The binding site on this GntR-family regulatory protein from Bacillus poses a problem of charge. Its helices and loops present arginine and lysine among small polar and aliphatic residues, so a binder must accommodate cationic groups that are costly to take out of water. All structures and binding outcomes described here are computational predictions, and none has been measured experimentally.

Target sequence: MTYFKAVIDDTHHITKPIDKLIYTILYAGISNDTNSLSPSVSEIAMKARCSERTVRRALRTLQTLNLIDIKPRFDDYGQSTNLYTLLPIPTHFINGVTNGNEDSKEDVA

Starting antibody Fv: VH: QVQLVQSGAEVKKPGASVKVSCKASGYTSTYDLIHWVRQAPGQGLEWMGEIDLVDGLINYNEKFNTRVTMTRDTSTSTVYMELSSLRSEDTAVYYCVLEIDGSDDGPTYYWGQGTTVTVSS VL: DIQLTQSPSFLSASVGDRVTITCSASTSVDDLEWYQQKPGKAPKLLIYTGSNLPSGVPSRFSGSGSGTEFTLTISSLQPEDFATYYCHQSIFVPETFGQGTKLEIK

Structure prediction before any mutation:
Amino acid sequence: MTYFKAVIDDTHHITKPIDKLIYTILYAGISNDTNSLSPSVSEIAMKARCSERTVRRALRTLQTLNLIDIKPRFDDYGQSTNLYTLLPIPTHFINGVTNGNEDSKEDVA
Amino acid sequence: QVQLVQSGAEVKKPGASVKVSCKASGYTSTYDLIHWVRQAPGQGLEWMGEIDLVDGLINYNEKFNTRVTMTRDTSTSTVYMELSSLRSEDTAVYYCVLEIDGSDDGPTYYWGQGTTVTVSS
Amino acid sequence: DIQLTQSPSFLSASVGDRVTITCSASTSVDDLEWYQQKPGKAPKLLIYTGSNLPSGVPSRFSGSGSGTEFTLTISSLQPEDFATYYCHQSIFVPETFGQGTKLEIK
Repeated sequence: MTYFKAVIDDTHHITKPIDKLIYTILYAGISNDTNSLSPSVSEIAMKARCSERTVRRALRTLQTLNLIDIKPRFDDYGQSTNLYTLLPIPTHFINGVTNGNEDSKEDVA
Repeated sequence: QVQLVQSGAEVKKPGASVKVSCKASGYTSTYDLIHWVRQAPGQGLEWMGEIDLVDGLINYNEKFNTRVTMTRDTSTSTVYMELSSLRSEDTAVYYCVLEIDGSDDGPTYYWGQGTTVTVSS
Repeated sequence: DIQLTQSPSFLSASVGDRVTITCSASTSVDDLEWYQQKPGKAPKLLIYTGSNLPSGVPSRFSGSGSGTEFTLTISSLQPEDFATYYCHQSIFVPETFGQGTKLEIK
């Protein structure tokens, strides 16, 4: 997936190692074509071996960078975890010189 | 012993701008976020935005995004919040809040003493 | 924006009473905080992540709930507990506070 490689290879926009780790955990948890998943924050924290607060701050950073979307969920059983969607990589993450020729992003959303 | 010291009270006319400073002292470790929160007289708390001190990313409350600017000076451990085009409803106490993730005991928050901004004609 | 609605907005109680304050979120949140604020002072954190007490917060304070409904309980009200209480969510931008609950001595 071009999204994952762009995040891992980034040396300019994602400053904290934990933010890359949390993105990787979300990516590895996707099992369908919608680029989305709904893990609990507790599940993410367990996999990342950090506090739930650290996970929430990483998720906010990833959202601020437009790498993910976070939507609340509610179902008929009274509780639900958030829906996380991995977004198309913003063009400024990708080397600007090469973006114009390989800048087809339809298949990633 | 971490302490946030804010600049002093300000009286402004409508249409002016105000810039409030917040300096951290007694700091001995890393911290991630400075929030700005305001409280109008007799009213509740309102989050204005945040600046991440490690990566420099800023999130503004869209209510203020066109009028609020947050900046930092890492050499002096000082952050600034500037609110432009002031209105009477901007009269409030403005707080800076340092958030540190204390994994053993949850988040730790340090609040500045508050800066009163009065907007009156 | 996530709206937090506290109930009641005002509460009068006596020392020794058990009091309960609720916070209703307009959508599901999984990290809700409670703050205490005394006049002229900055807010102080009482509860994080719905139910956890920071070090130094008296055990008479407790939090419960999940999803959209949360409760702060003071099991035996003390004189120093007369204050305004706020719930707060930090999951979604902008972060939001409840309108506050003022707890006064009867």

Numbering runs sequentially along each chain. Binder residues are marked VH or VL, and unmarked residues belong to the target. Each round modifies the incumbent, the best design so far, which is initially the starting Fv.

Round 1 combines VH Leu57Gln, VL Asp30Glu and VL Phe92Tyr, and is predicted to bind far worse than the incumbent. Beforehand, VH Leu57 (CDR-H2) rests on Thr64 and Leu65, VL Asp30 (CDR-L1) pairs with Arg56, and VL Phe92 (CDR-L3) lies against Pro72 and Asn82. The variant cannot be placed reliably. Added polarity at the two hydrophobic positions may be responsible, but this round cannot separate the edits.

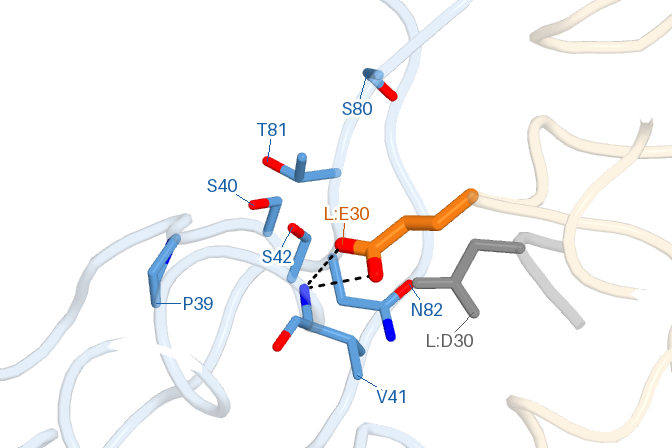
VL Asp30Glu near target Ser40, Val41 and Asn82, with the old side chain gray, the new one orange and target residues blue. These views use one predicted model apiece and draw its polar contacts as dashes; the description keeps to bonds found in a majority of the models.

Round 2 introduces VH Glu50Tyr, VH Asp101Ser and VH Tyr109His, and predicted binding falls steeply. In the incumbent, VH Glu50 (CDR-H2) forms a salt bridge with Arg60, while in CDR-H3, VH Asp101 hydrogen-bonds to Ser51 and Thr54, and VH Tyr109 to Arg53. No dependable pose emerges. Removing two carboxylates from a cationic interface is a plausible cause.

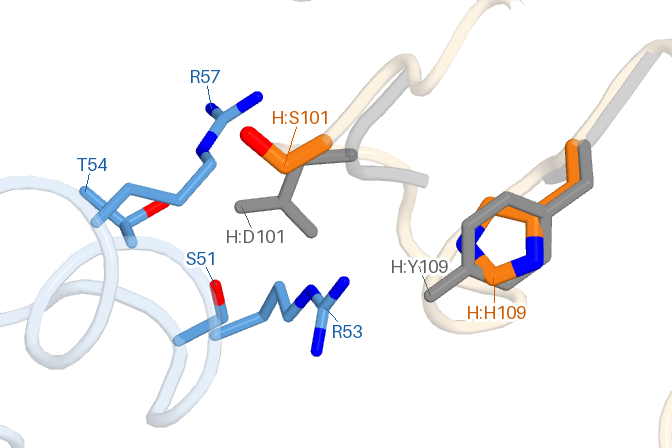
VH Asp101Ser and VH Tyr109His, laid onto the earlier pose, near Ser51, Arg53, Thr54 and Arg57.

With VL Asp30Glu alone in round 3, the binder is expected to bind better. The aspartate's salt bridge and backbone hydrogen bond to Arg56 give way to glutamate packing against Val41 and hydrogen-bonding to its backbone. The extra methylene apparently brings a new partner within reach while preserving the charge. This design becomes the incumbent, and suggests that the loss in round 1 involves the other edits.

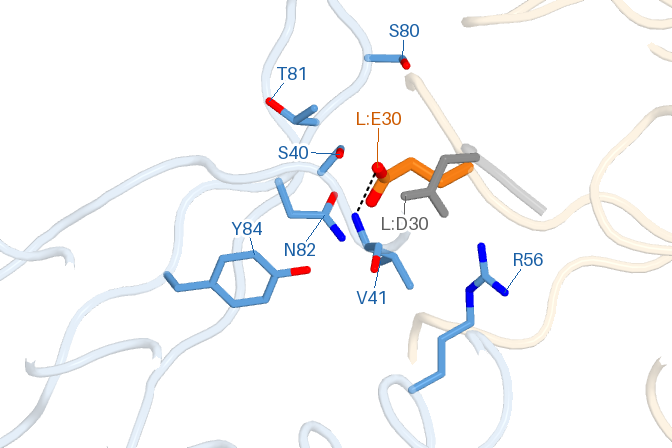
VL Asp30Glu with Ser40, Val41, Arg56 and Asn82.

Relative to the incumbent, VH Asp55Asn in round 4 is predicted to bind worse. This CDR-H2 aspartate touches Thr15 and pairs with Lys16, but also sits near the like-charged Asp19. Asparagine only grazes these residues. In this background, the lost attraction seems to outweigh the relief from repulsion.

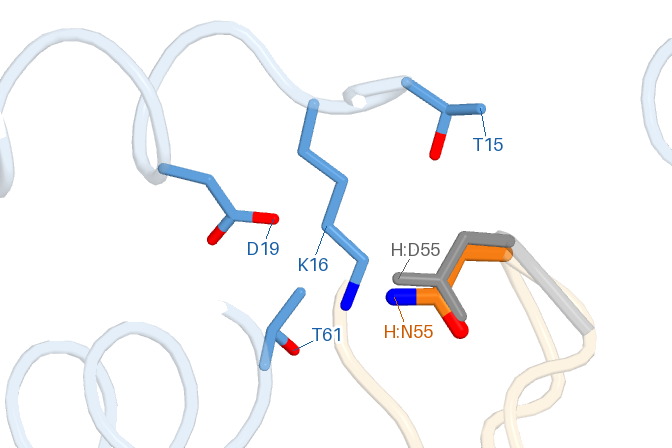
VH Asp55Asn with Thr15, Lys16, Asp19 and Thr61.

Round 5 introduces VH Asp101Ile, and predicted binding holds level. A hydrogen bond to Thr54 and contact with Arg53 are exchanged for packing against Thr54 and Arg57, while new backbone hydrogen bonds link VL Gly67 to Gln79 and VL Ser90 to Arg57. These gains may offset the lost polar contact. The incumbent stands.

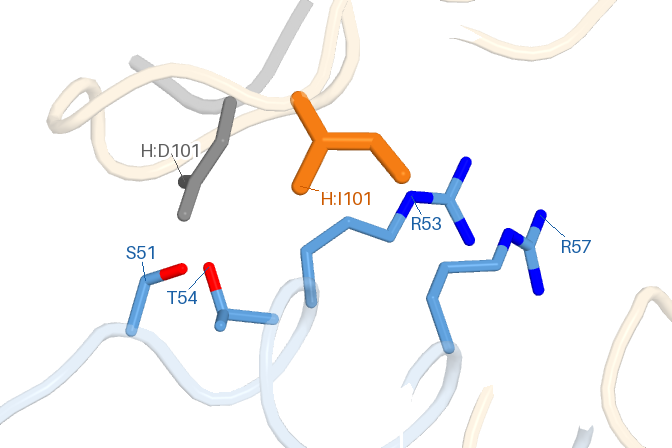
VH Asp101Ile with Ser51, Arg53, Thr54 and Arg57.

With VH Asp52Asn in round 6, the binder is expected to bind far worse. The CDR-H2 aspartate forms a salt bridge with Lys16, and the asparagine variant has no trustworthy pose. Because the two side chains are nearly identical in size, the charge is probably what matters.

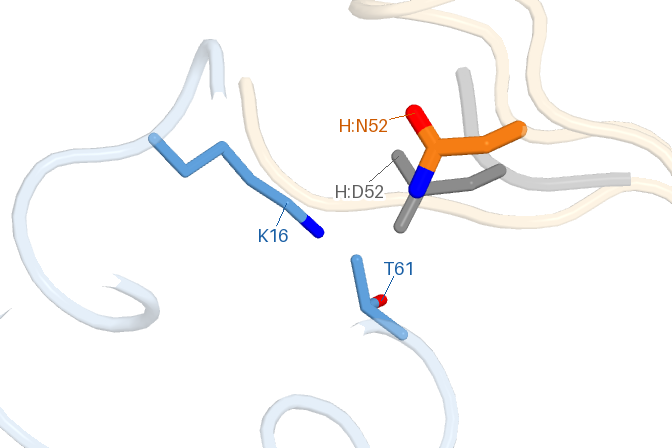
VH Asp52Asn with Lys16 and Thr61.

Relative to the incumbent, VL Ile91Phe in round 7 is predicted to bind better. At this CDR-L3 position, isoleucine touches only Arg56, whereas phenylalanine also reaches Leu59 and Ile70, apparently covering a hydrophobic patch beyond the shorter side chain. VL Glu30 gains a salt bridge with Arg56 and the VL Ser90 backbone bonds to Arg57, although VH Glu50 stops packing against Arg60. The edit is carried forward.

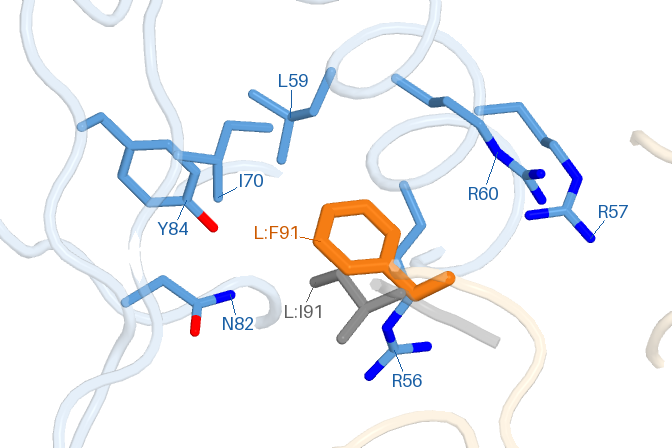
VL Ile91Phe with Arg56, Leu59, Arg60 and Ile70.

Round 8 introduces VL Thr27Arg, VL Ser90Thr and VL Glu95Gln, and predicted binding drops sharply. In CDR-L1, packing of VL Thr27 against Pro72 dwindles to a glancing contact. In CDR-L3, the hydrogen bonds of VL Ser90 to Arg53, Arg57 and Arg60 are lost, as are the salt bridges of VL Glu95 to Arg57 and Arg60. New contacts from VH Tyr31 and VL Phe91 do not compensate. Both the shift toward positive charge and the added methyl at VL position 90 could contribute.

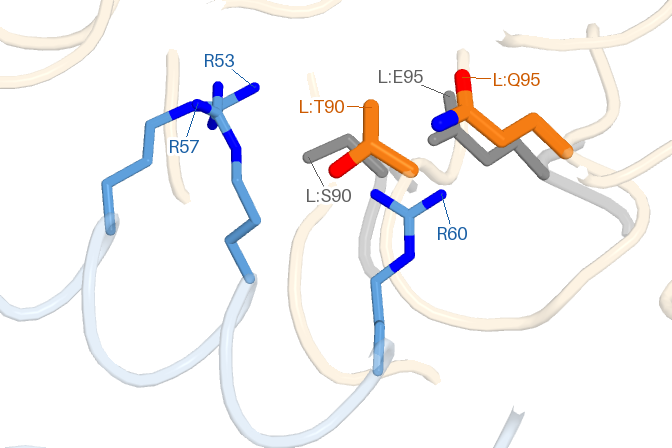
VL Ser90Thr and VL Glu95Gln with Arg53, Arg57 and Arg60.

With VH Glu50Tyr, VL Asp31Trp and VL Val93Tyr in round 9, the binder is expected to bind far worse. The original residues supply, respectively, a salt bridge to Arg60, a CDR-L1 salt bridge to Arg53 alongside contact with Arg56, and CDR-L3 packing against Arg60. The variant's placement is uncertain. Lost charge and added bulk are both candidate causes, and VH Glu50Tyr, though shared with round 2, is not isolated in either round.

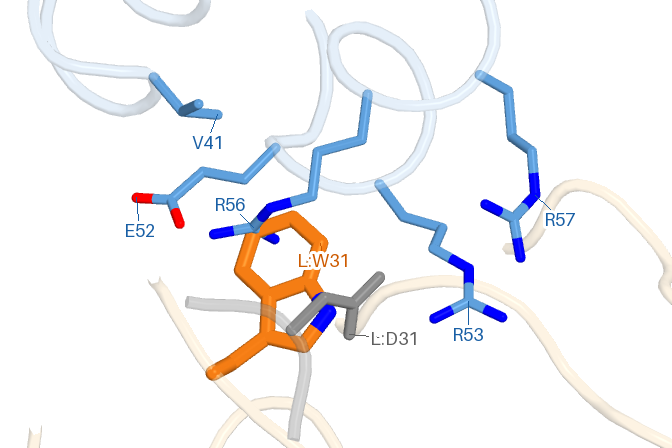
VL Asp31Trp, laid onto the earlier pose, near Glu52, Arg53, Arg56 and Arg57.

Relative to the incumbent, VH Tyr31Asp in round 10 is predicted to bind about the same. The CDR-H1 tyrosine has no consistent partner, the aspartate merely brushes Lys16, and VL Glu30 loses its salt bridge to Arg56. The added charge appears to contribute little and is not retained.

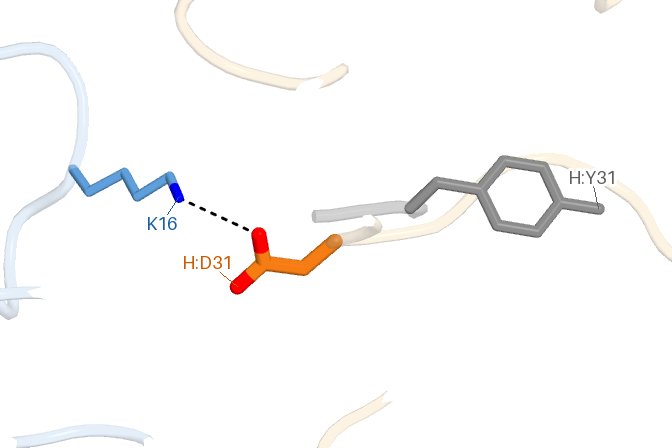
VH Tyr31Asp with Lys16.

Round 11 introduces VH Ser103Asp, VL Val29Leu and VL Val93Leu, and predicted binding rises. Neither VH Asp103 (CDR-H3) nor VL Leu29 (CDR-L1) contacts the target consistently, and VL Leu93 lies against Arg60 as valine does. Elsewhere, VL Ser28 and VL Glu30 hydrogen-bond to the backbones of Ser80 and Val41, and VH Glu50 again packs against Arg60, while the salt bridges from VL Glu30 to Arg56 and VL Asp31 to Arg53 disappear. The contacts do not clearly explain the gain or assign it to one edit. All three enter the incumbent.

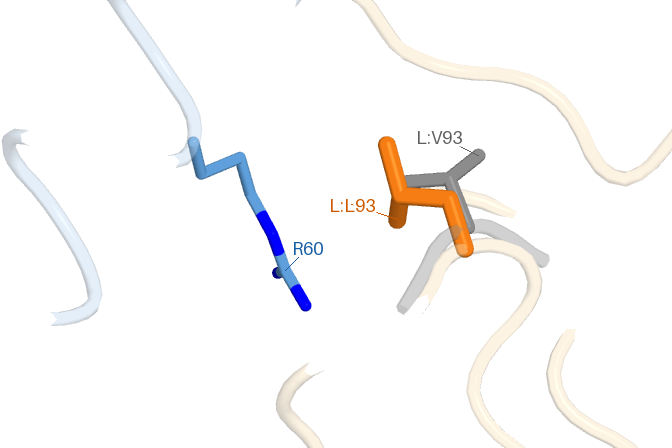
VL Val93Leu with Arg60.

With VH Asp55Asn in round 12, the binder is expected to bind about as well as before. As in round 4, the Lys16 salt bridge gives way to marginal contacts, and here the framework residue VL Ser66 also stops packing against Gln79. The contacts do not show why the penalty vanishes, but the value of this charge seems to depend on background. The incumbent is unchanged.

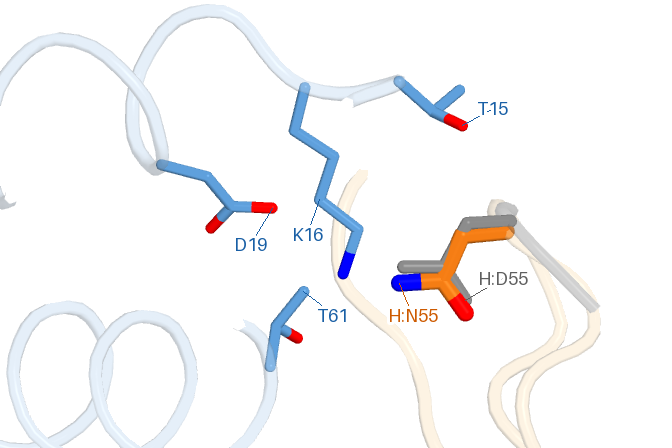
VH Asp55Asn with Thr15, Lys16, Asp19 and Thr61.

Relative to the incumbent, VH Tyr31Asp in round 13 is predicted to bind about the same. Unlike the unengaged tyrosine, aspartate now pairs with Lys16 and Arg57. However, VH Asp55 loses Lys16, and VL Ser66 loses its hydrogen bond to Gln79. The carboxylates may simply be competing for one lysine, and the edit is set aside.

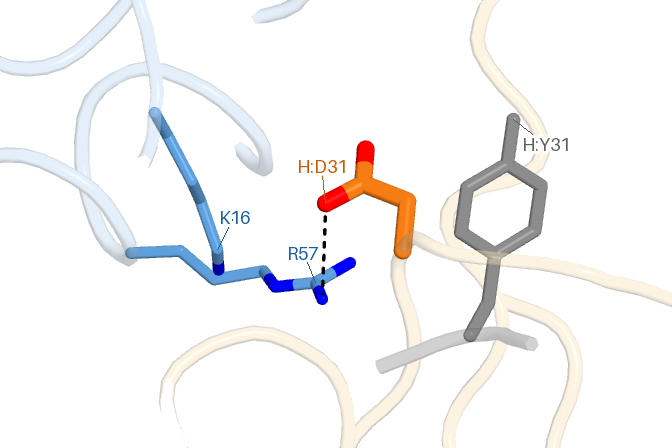
VH Tyr31Asp with Lys16 and Arg57, the old binder laid onto the new pose.

Round 14 introduces VH Leu33Tyr, and predicted binding shows no clear shift. The CDR-H1 tyrosine keeps leucine's packing against Arg57 and adds a hydrogen bond to Lys16, while VH His35 and VH Glu50 also engage Arg57. In exchange, VH Asp55 loses Lys16, VH Asp101 its bond to Ser51, and VL Ser66 its bond to Gln79. Gains and losses appear to cancel, and leucine stays.

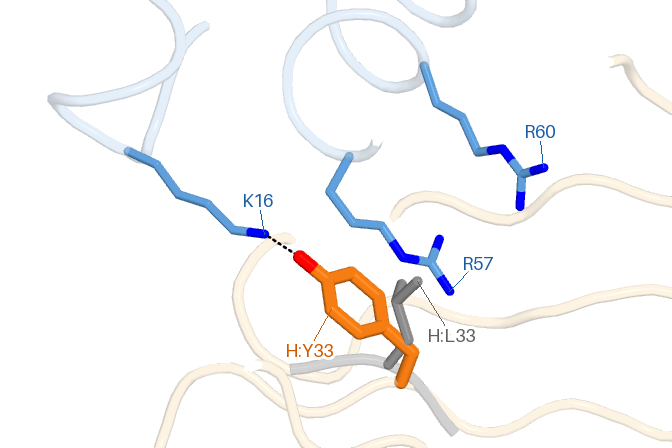
VH Leu33Tyr with Lys16, Arg57 and Arg60.

With VH Gly106Glu in round 15, the binder is expected to bind about as well as before. Glycine makes no persistent contact, and glutamate only skims Arg53. The surrounding CDR-H3 gains contacts with Cys50, Arg53 and Arg57, but gives up the hydrogen bonds of VH Asp101 and VH Tyr109. Replacing a flexible glycine may rearrange the loop without net benefit, and the incumbent remains.

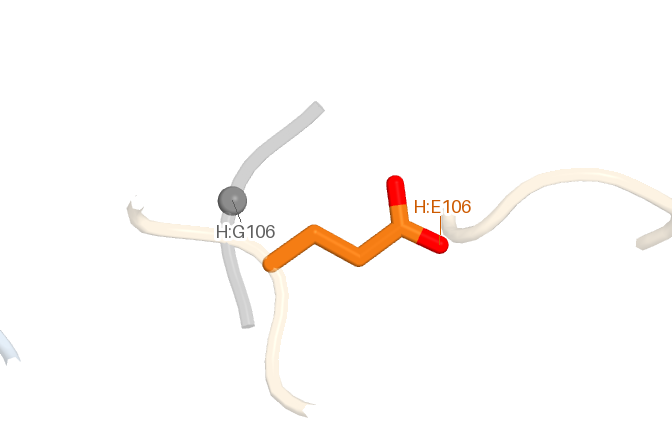
VH Gly106Glu, with no target residue close enough to be drawn.

The best design overall is that of round 11, carrying VH Ser103Asp with VL Val29Leu, Asp30Glu, Ile91Phe and Val93Leu. Its interface is modelled with confidence, and its predicted binding is far better than that of the starting Fv.

Final Fv sequence: VH: QVQLVQSGAEVKKPGASVKVSCKASGYTSTYDLIHWVRQAPGQGLEWMGEIDLVDGLINYNEKFNTRVTMTRDTSTSTVYMELSSLRSEDTAVYYCVLEIDGDDDGPTYYWGQGTTVTVSS VL: DIQLTQSPSFLSASVGDRVTITCSASTSLEDLEWYQQKPGKAPKLLIYTGSNLPSGVPSRFSGSGSGTEFTLTISSLQPEDFATYYCHQSFFLPETFGQGTKLEIK

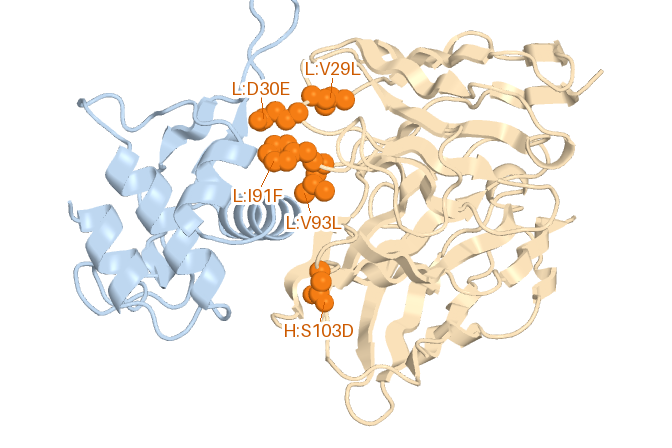
The whole final complex, with the target pale blue, the binder pale orange and side chains that differ from the start as orange spheres.

The predictions favor a binder that meets the target's basic residues with well-placed carboxylates. The clearest case is VH Asp52 opposite Lys16. VH Glu50 and VL Glu95 at Arg60, and VL Asp31 at Arg56, also appear worth keeping, although the evidence comes only from combined edits. VH Glu99 and VL Glu33 pair with Arg53 but remain untested. Within this charged frame, the predictions favor reach: glutamate at VL position 30 for Val41, and phenylalanine at VL position 91 for Leu59 and Ile70. More tentatively, they support a small hydroxyl side chain at VL position 90, nonpolar residues at VH position 57 and VL position 92, and leucine at VL position 93.

Neutralizing VH Asp52, or removing paired carboxylates while adding bulk or positive charge, is best avoided. Not every acid matters equally, however: VH position 101 tolerates isoleucine, VH Asp55 helps in only one of two backgrounds, and extra acids at VH positions 31 and 106 bring no predicted gain. A new contact appears to count only when it is worth more than those it displaces.